We began with a nanobody that sat with all three binding loops against its target, a carboxypeptidase regulatory-like domain-containing protein from Chitinibacteraceae.

The target sequence: MTRFRKMGTYGALWLALAAPLFAADPAAQPNFVTGGVGDEELASLNAVKPQYNVRLLLTQKDGAYIAGVPVTIVDRKGATVLEAESKGPHLFVQLPDGSYRISATYEGKTLARSVSVKGNAARNVHFAW

The starting nanobody: QVQLVESGGGLVQAGGSLRLSCAASGRTSSIFSMGWFRQAPGKEREFVAVVFWLGGITDYAHSVKGRFTISRDNAKNTVYLQMNSLKPEDTAVYYCAVMTAGSKSGKYDYWGQGTQVTVSS

This is the structural model for those sequences.
């Protein structure tokens, strides 16, 4: 519940407010999924892929997949909108329209990419170490 | 449990083109990526190109960017390597390889027998 706070009761009708109106909060991370190790995880990711507009692929240079990669996404104001660790080669996240900087670190080396999210177009981002 | 069959190798003049193919059969629902590697006489096997199954992203070794293109037949578990502007240094045995989603080590699990590409000057 979110506690939303308590307000609430009838009022609102507040339902119209449910479109999360609150400003980005580091503790209120966007919807994301990560994984892709094993057949079942890969199938699950494939099934939900259309629900996510930013899709990371994390590998070594020769295409070998990796996991355990810390990923940070910040918005144009520099606020952190995602801080997560990958659980496989894939990390999919749903972000509102805007400009973002995505950083990922593997074995002490940080790679970063800027992406613009607009409309329904999905953004595929490949980090290779 | 995945079998790979390569074809398309041969002898070609420098500046020419070849197209390799690799068909995967068997337990193909587990493919994470398919790629091409090559090994010239006296050298270690080296990465050439890869296509990732989920999302269709491709990547290449620096030495072949702009000349080689990897592609995938969406209806089949088959990948192709279009090799243009071939040079004598591209002479090698070319191997197709598959990485499955079940690999914990991040290594390519299955390899084809190789197909020879020879580029004469």

All structures here were computed, and the effects on binding are estimates that no experiment has tested. Numbering runs sequentially along each chain, without an antibody scheme.

The binder's Phe32 in CDR1, with Phe52 and Ile57 in CDR2, gathered around Leu57 on a target strand. CDR3 lay along the target's loops at Gly38 and Tyr65, while framework Phe47 met target Asp62. A script chose the replacements, always applying them to the best design so far, which I will call the parent sequence.

## Trial 1: I57F

We started in CDR2 with I57F, where isoleucine had rested against target Leu57 and His126. The mutant was predicted to bind far less avidly than the parent sequence and was dropped. It had no reliable placement, suggesting that the larger ring was hard to accommodate among these neighbors.

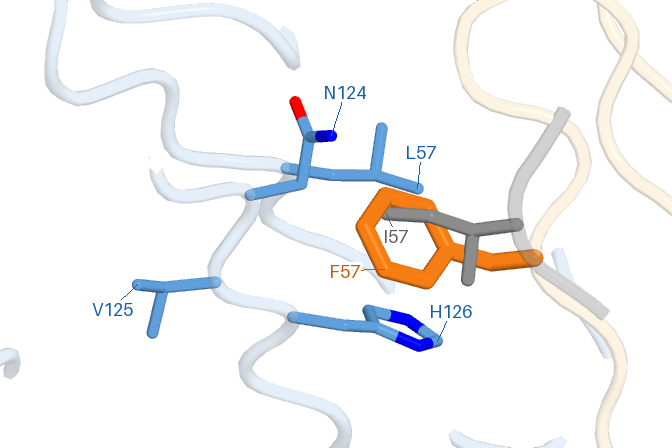
I57F, with the old side chain gray, the new one orange, and target Leu57, Asn124, Val125 and His126 blue. The close-ups each come from a single predicted structure, whose polar contacts are dashed; the text follows the consensus of the predictions, so the two can differ.

## Trial 2: G102S/Y108R

G102S/Y108R changed CDR3, where Gly102 had grazed target Gly38 and Tyr108 had hydrogen-bonded to the backbone of target Asp62. The variant's predicted affinity decreased, so the parent sequence stayed. Ser102 brushed target Gly38 and Tyr65, and Arg108 formed a salt bridge with Asp62. Pairing charges costs them hydration, so perhaps the bridge could not repay the lost tyrosine, though neither replacement was isolated.

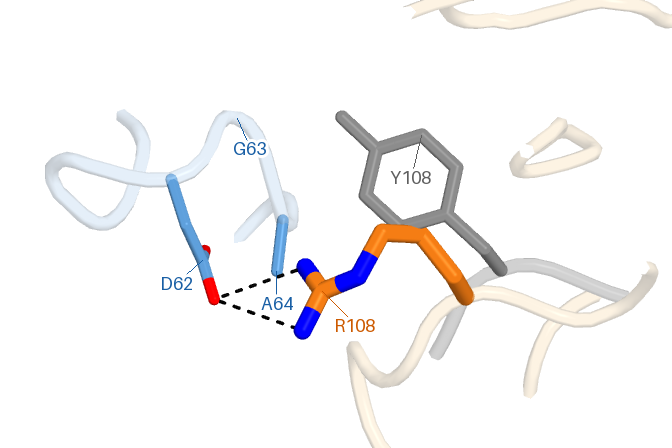
Y108R beside target Asp62, Gly63 and Ala64.

## Trial 3: F52L

F52L replaced a CDR2 ring that touched target Leu57, Thr59, Gly63 and His126. Computed affinity following this replacement fell sharply relative to the parent sequence, and Phe52 stayed. No dependable complex emerged. Leucine is also hydrophobic, so the site probably needed the ring's broad, flat shape.

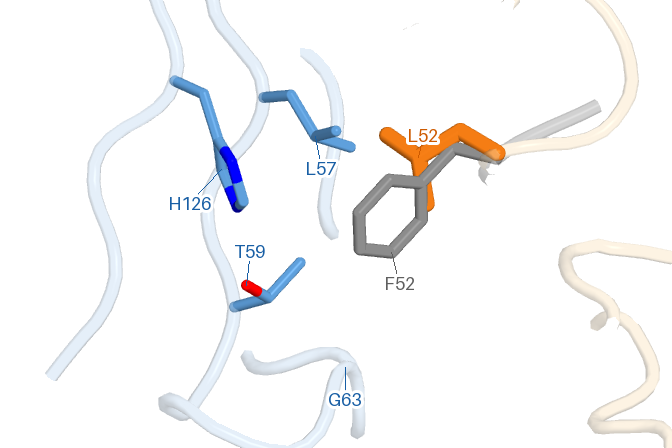
F52L laid onto the parent's pose, with target Leu57, Thr59, Gly63 and His126.

## Trial 4: W53R/M99A

W53R/M99A involved CDR2's Trp53, which had no persistent target contact, and CDR3's Met99, which leaned on target Ala64 and Tyr65. With this pair, the modeled association seemed to deteriorate greatly, and both were discarded. The binder's position became uncertain. Alanine may have left a gap, or tryptophan may have been supporting its own loop.

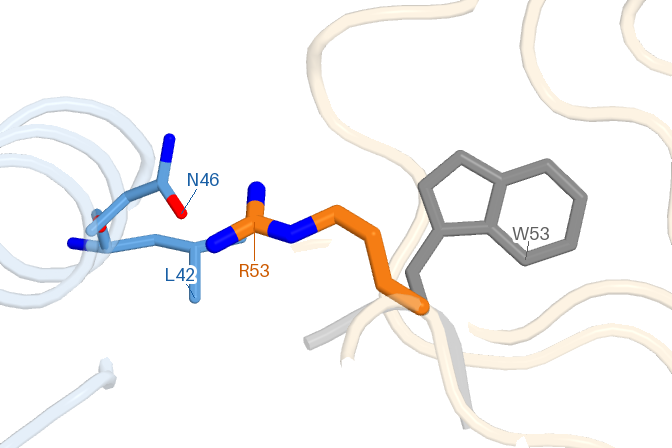
W53R superimposed on the parent's pose, near target Leu42 and Asn46.

## Trial 5: F32I/M99G

Next came F32I/M99G. CDR1's Phe32 had touched target Leu57, Thr59, Tyr65, Pro89 and His90, and Met99 had met target Ala64 and Tyr65. The mutant was expected to bind much less avidly than the parent sequence, which we kept. It could not be placed confidently. Both replacements trimmed side chains around Tyr65, so lost packing from either was a plausible cause.

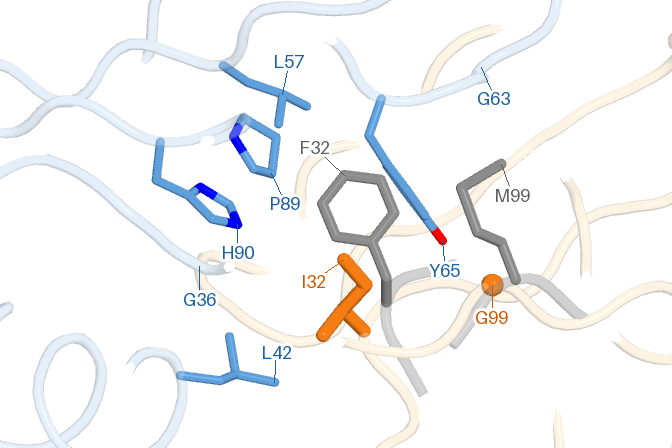
F32I/M99G among target Leu57, Gly63, Tyr65, Pro89 and His90.

## Trial 6: G55Y

G55Y put a ring on a CDR2 glycine that had only skimmed target Lys49. The variant's predicted affinity was roughly maintained, and the parent sequence stood. Yet Tyr55 lay against target Leu57, His90, Phe92 and Asn124, hydrogen-bonding to His90 and the target's Leu56 backbone. Those contacts did not explain the flat result; perhaps losing glycine's backbone freedom offset them.

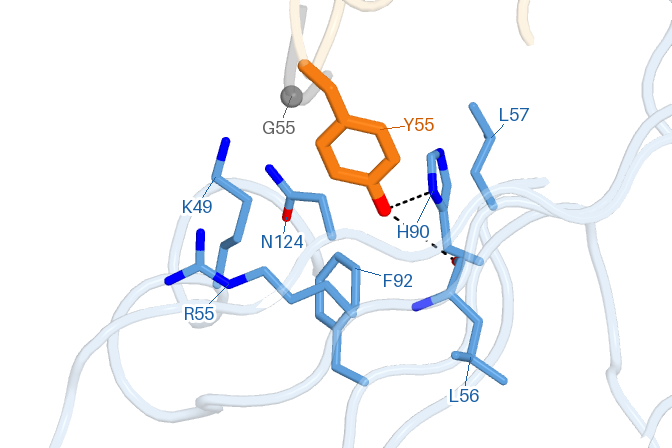
G55Y facing target Lys49, Leu56, Leu57, His90, Phe92 and Asn124.

## Trial 7: I57R

I57R exchanged the CDR2 isoleucine beside target Leu57 and His126 for arginine. Against the parent sequence, predicted affinity following I57R dropped steeply, and it was set aside. No convincing bound arrangement appeared, possibly because a long, charged side chain suited this partly nonpolar patch poorly.

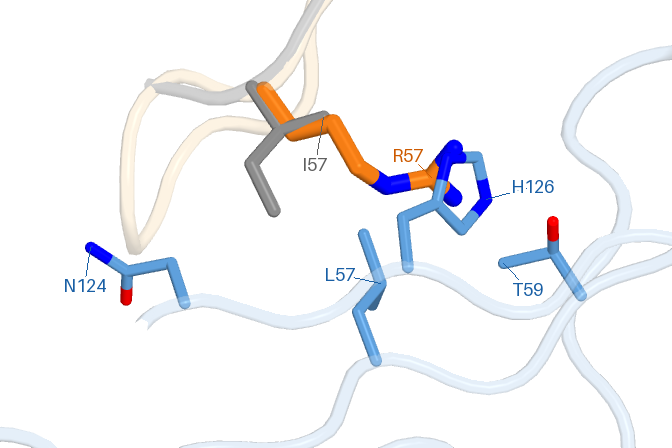
I57R laid onto the parent's pose, with target Leu57, Thr59, Asn124 and His126.

## Trial 8: S103Y

S103Y enlarged a CDR3 serine whose backbone hydrogen-bonded to target Tyr65. With S103Y, the computed association seemed to weaken severely, so serine remained. The complex was left ill-defined. A backbone bond depends on loop shape, which a bulky ring might have disturbed.

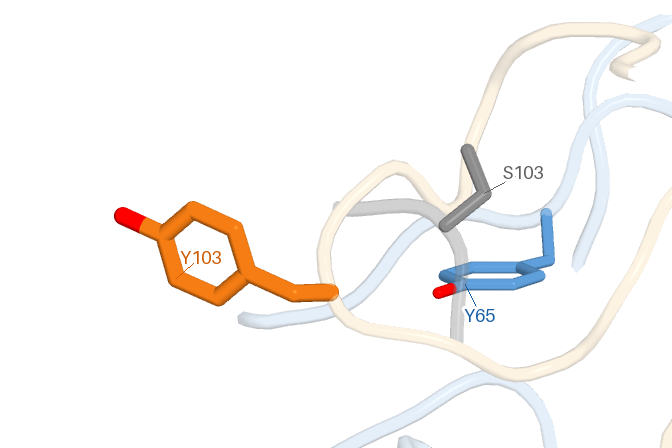
S103Y overlaid on the parent's pose, beside target Tyr65.

## Trial 9: I57F/D59E

I57F/D59E changed CDR2's Ile57, which touched target Leu57 and His126, together with Asp59, which also touched His126. The mutant was predicted to bind more avidly, and it became the parent sequence.

Phe57 now lay along target Asn124, Val125 and His126, while Glu59 reached target Lys61 and kept His126. Binder Leu54 traded target Asn46 and Lys49 for Leu57, and Met99 picked up target Gly63. Remember that I57F alone had fared very badly. The longer glutamate, reaching toward a positive lysine, may have let the ring settle, although D59E was never tried alone.

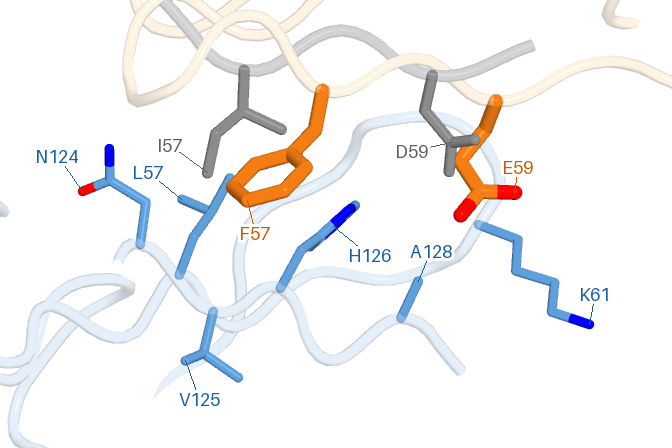
I57F/D59E with target Lys61, Asn124, Val125 and His126.

## Trial 10: S29G/S30T

S29G/S30T took us to CDR1, where Ser29 grazed target Leu42 and Ser30 now hydrogen-bonded to target Asp39. The variant's computed affinity decreased, and both serines stayed. Gly29 brushed Asp39, while Thr30 bonded to it through backbone and side chain and touched Leu42. Among several shifts elsewhere, binder Arg27 lost its salt bridge to Asp39, which may have helped outweigh the gains.

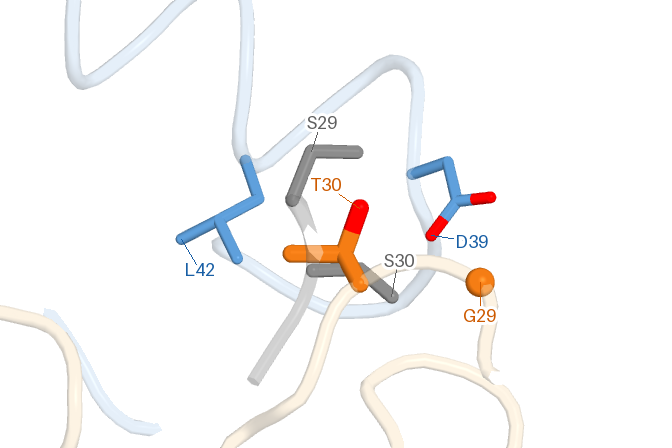
S29G/S30T next to target Asp39 and Leu42.

## Trial 11: F57I/S103Y

F57I/S103Y altered the ring lying on target Asn124, Val125 and His126, and the serine whose backbone bonded to target Tyr65. Predicted affinity following these replacements sank far below that of the parent sequence, and neither was kept. There was no trustworthy pose. S103Y had been damaging alone and might have sufficed, though removing the ring could have contributed.

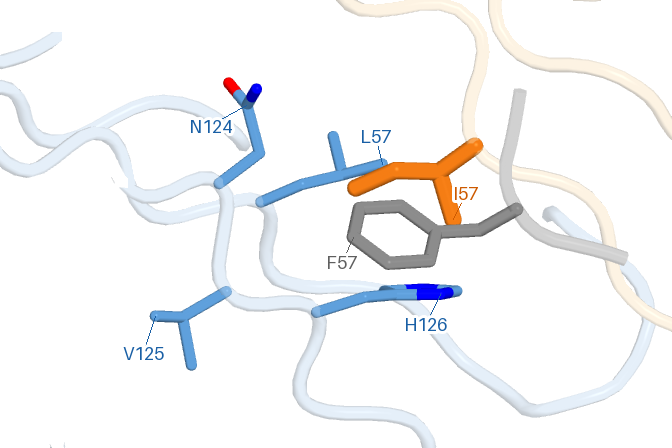
F57I against target Leu57, Asn124, Val125 and His126.

## Trial 12: L54F

L54F replaced a CDR2 leucine resting on target Leu57 and His90. With L54F, the modeled association seemed to improve, giving us a new parent sequence. Phe54 kept those partners and added target Lys49, Arg55, Phe92 and Asn124, so the ring probably covered the strands more fully. Elsewhere, binder Ser33 gained a hydrogen bond to the target's Gly63 backbone, and Phe47 reached target Lys61.

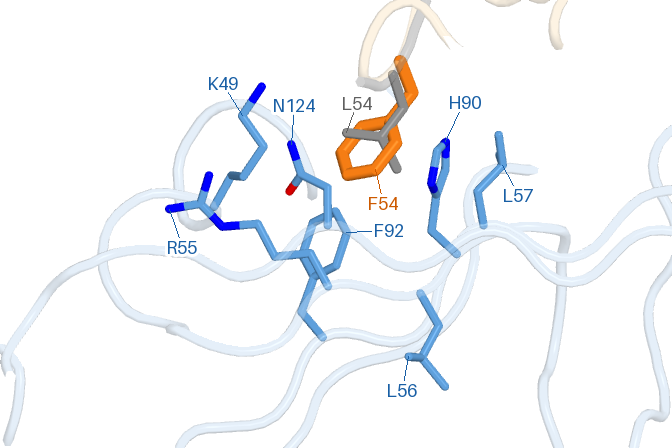
L54F among target Lys49, Arg55, Leu57, His90, Phe92 and Asn124.

## Trial 13: F32S/F57Q

Before F32S/F57Q, Phe32 touched target Leu57, Thr59, Tyr65 and Pro89, and Phe57 covered target Asn124 through His126. The mutant was expected to bind far less avidly than the parent sequence and went no further. It found no clear seat on the target. Smaller polar side chains presumably could not supply the rings' packing, but their effects were not separated.

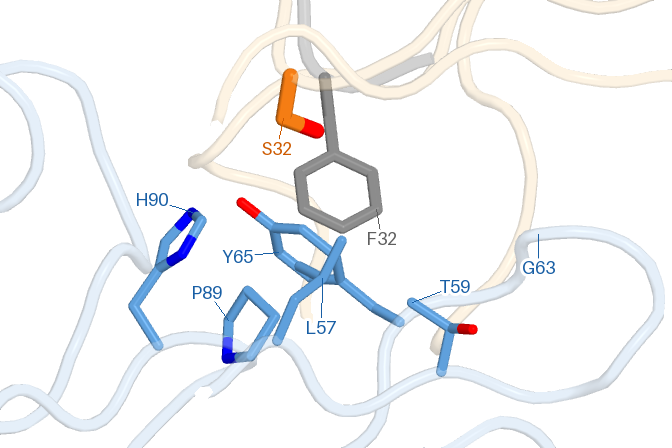
F32S with target Leu57, Thr59, Tyr65 and Pro89.

## Trial 14: F57S

F57S changed just the CDR2 ring over target Asn124, Val125 and His126. The variant's predicted affinity decreased greatly, so Phe57 was retained. Placement was again unreliable. This time the loss belonged to one position, probably because serine was too small and polar to cover that strand.

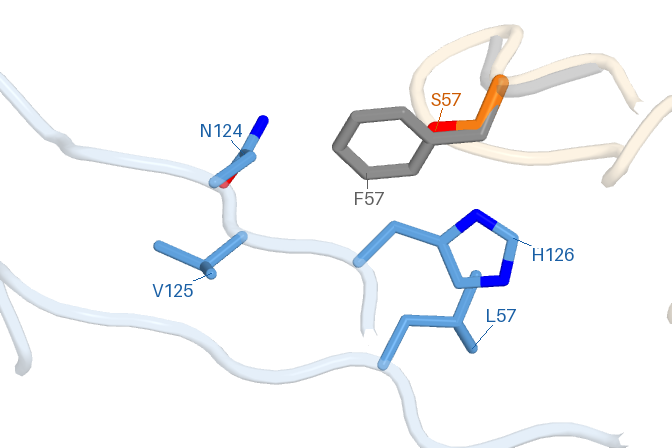
F57S laid onto the parent's pose, with target Leu57, Asn124, Val125 and His126.

## Trial 15: V50Y

V50Y replaced a CDR2 valine that sat against target Gly63. With the parent sequence as reference, computed affinity following V50Y fell heavily, and valine stayed. No binding orientation was well supported. Glycine lets a partner approach the backbone closely, and that likely left too little room for tyrosine.

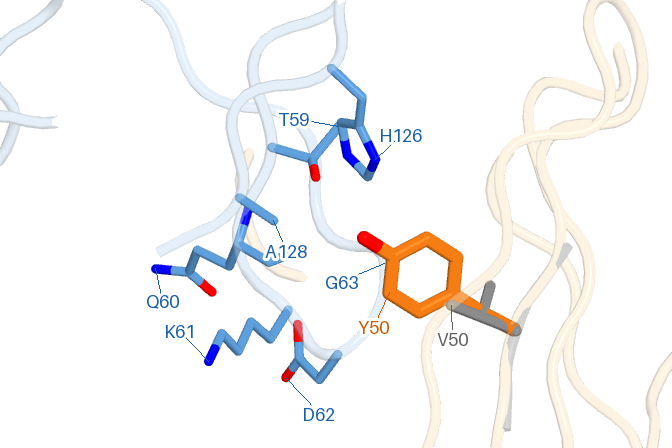
V50Y overlaid on the parent's pose, near target Thr59 through Gly63, His126 and Ala128.

## Trial 16: A101Y

A101Y changed a CDR3 alanine that touched target Gly38 and Leu42 and shared a backbone hydrogen bond with Gly38. With A101Y, the predicted association seemed to strengthen, and this became the parent sequence. Tyr101 preserved that bond, lay against target Gly36, Leu42, Pro89 and His90, and hydrogen-bonded to His90, while its backbone bonded to target Tyr65. It apparently filled available space and found a polar partner there.

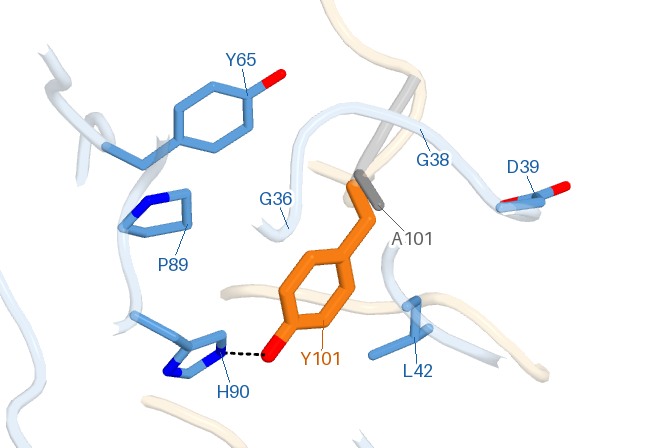
A101Y among target Gly36, Gly38, Leu42, Tyr65, Pro89 and His90.

## Trial 17: M99V/G102S

M99V/G102S also fell in CDR3, where Met99 touched target Ala64 and Tyr65 and Gly102 skimmed target Gly38 and Asp39. The mutant was predicted to bind more avidly than the parent sequence, and both replacements were adopted.

Val99 kept only Tyr65. Ser102 hydrogen-bonded to Asp39 as binder Ser30 let go of it, and binder Gly106 gained a backbone-to-backbone bond with Tyr65. The loop may have settled more favorably, but we could not credit either replacement alone.

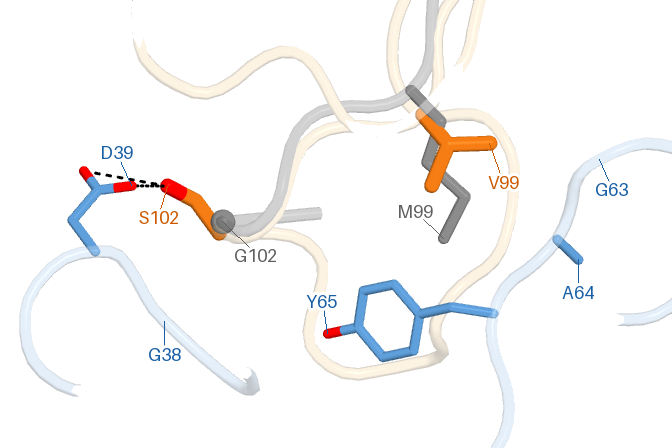
M99V/G102S beside target Gly38, Asp39, Ala64 and Tyr65.

## The resulting design

That left I57F/D59E/L54F/A101Y/M99V/G102S as the best design overall, predicted to bind far better than the start, with a confidently modeled interface.

Its sequence: QVQLVESGGGLVQAGGSLRLSCAASGRTSSIFSMGWFRQAPGKEREFVAVVFWFGGFTEYAHSVKGRFTISRDNAKNTVYLQMNSLKPEDTAVYYCAVVTYSSKSGKYDYWGQGTQVTVSS

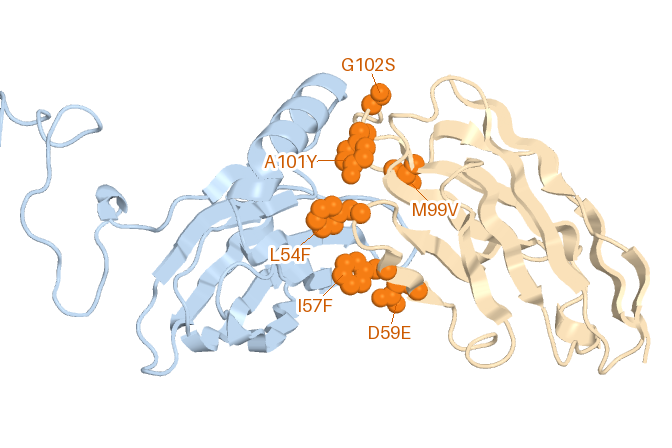
The whole final complex, with the target pale blue, the binder pale orange, and side chains that differ from the start as orange spheres.

So what did this target want? The predictions favored phenylalanines at binder positions 32, 52, 54 and 57, covering the strands around target Leu57 and His126, with Phe57 accompanied by Glu59 reaching target Lys61. In CDR3 they favored Tyr101, offering packing and a hydrogen bond to target His90, and the pairing of compact Val99 with polar Ser102. Around that core, binder Arg27 and Ser102 engaged target Asp39, the backbones of Ser103 and Gly106 held target Tyr65, and Ser33 and Tyr108 bonded to the target backbone at Gly63 and Asp62.

The predictions argued against shrinking the rings at binder positions 52 and 57, placing arginine at 57, or putting tyrosine in place of the small Val50 and Ser103. More tentatively, since these came in pairs, they disfavored removing Phe32 or Tyr108, or cutting position 99 to alanine or glycine. Extra contacts alone were not enough: the favored designs spread aromatic side chains over the target's strands while keeping small ones where the binder approached its loop most closely.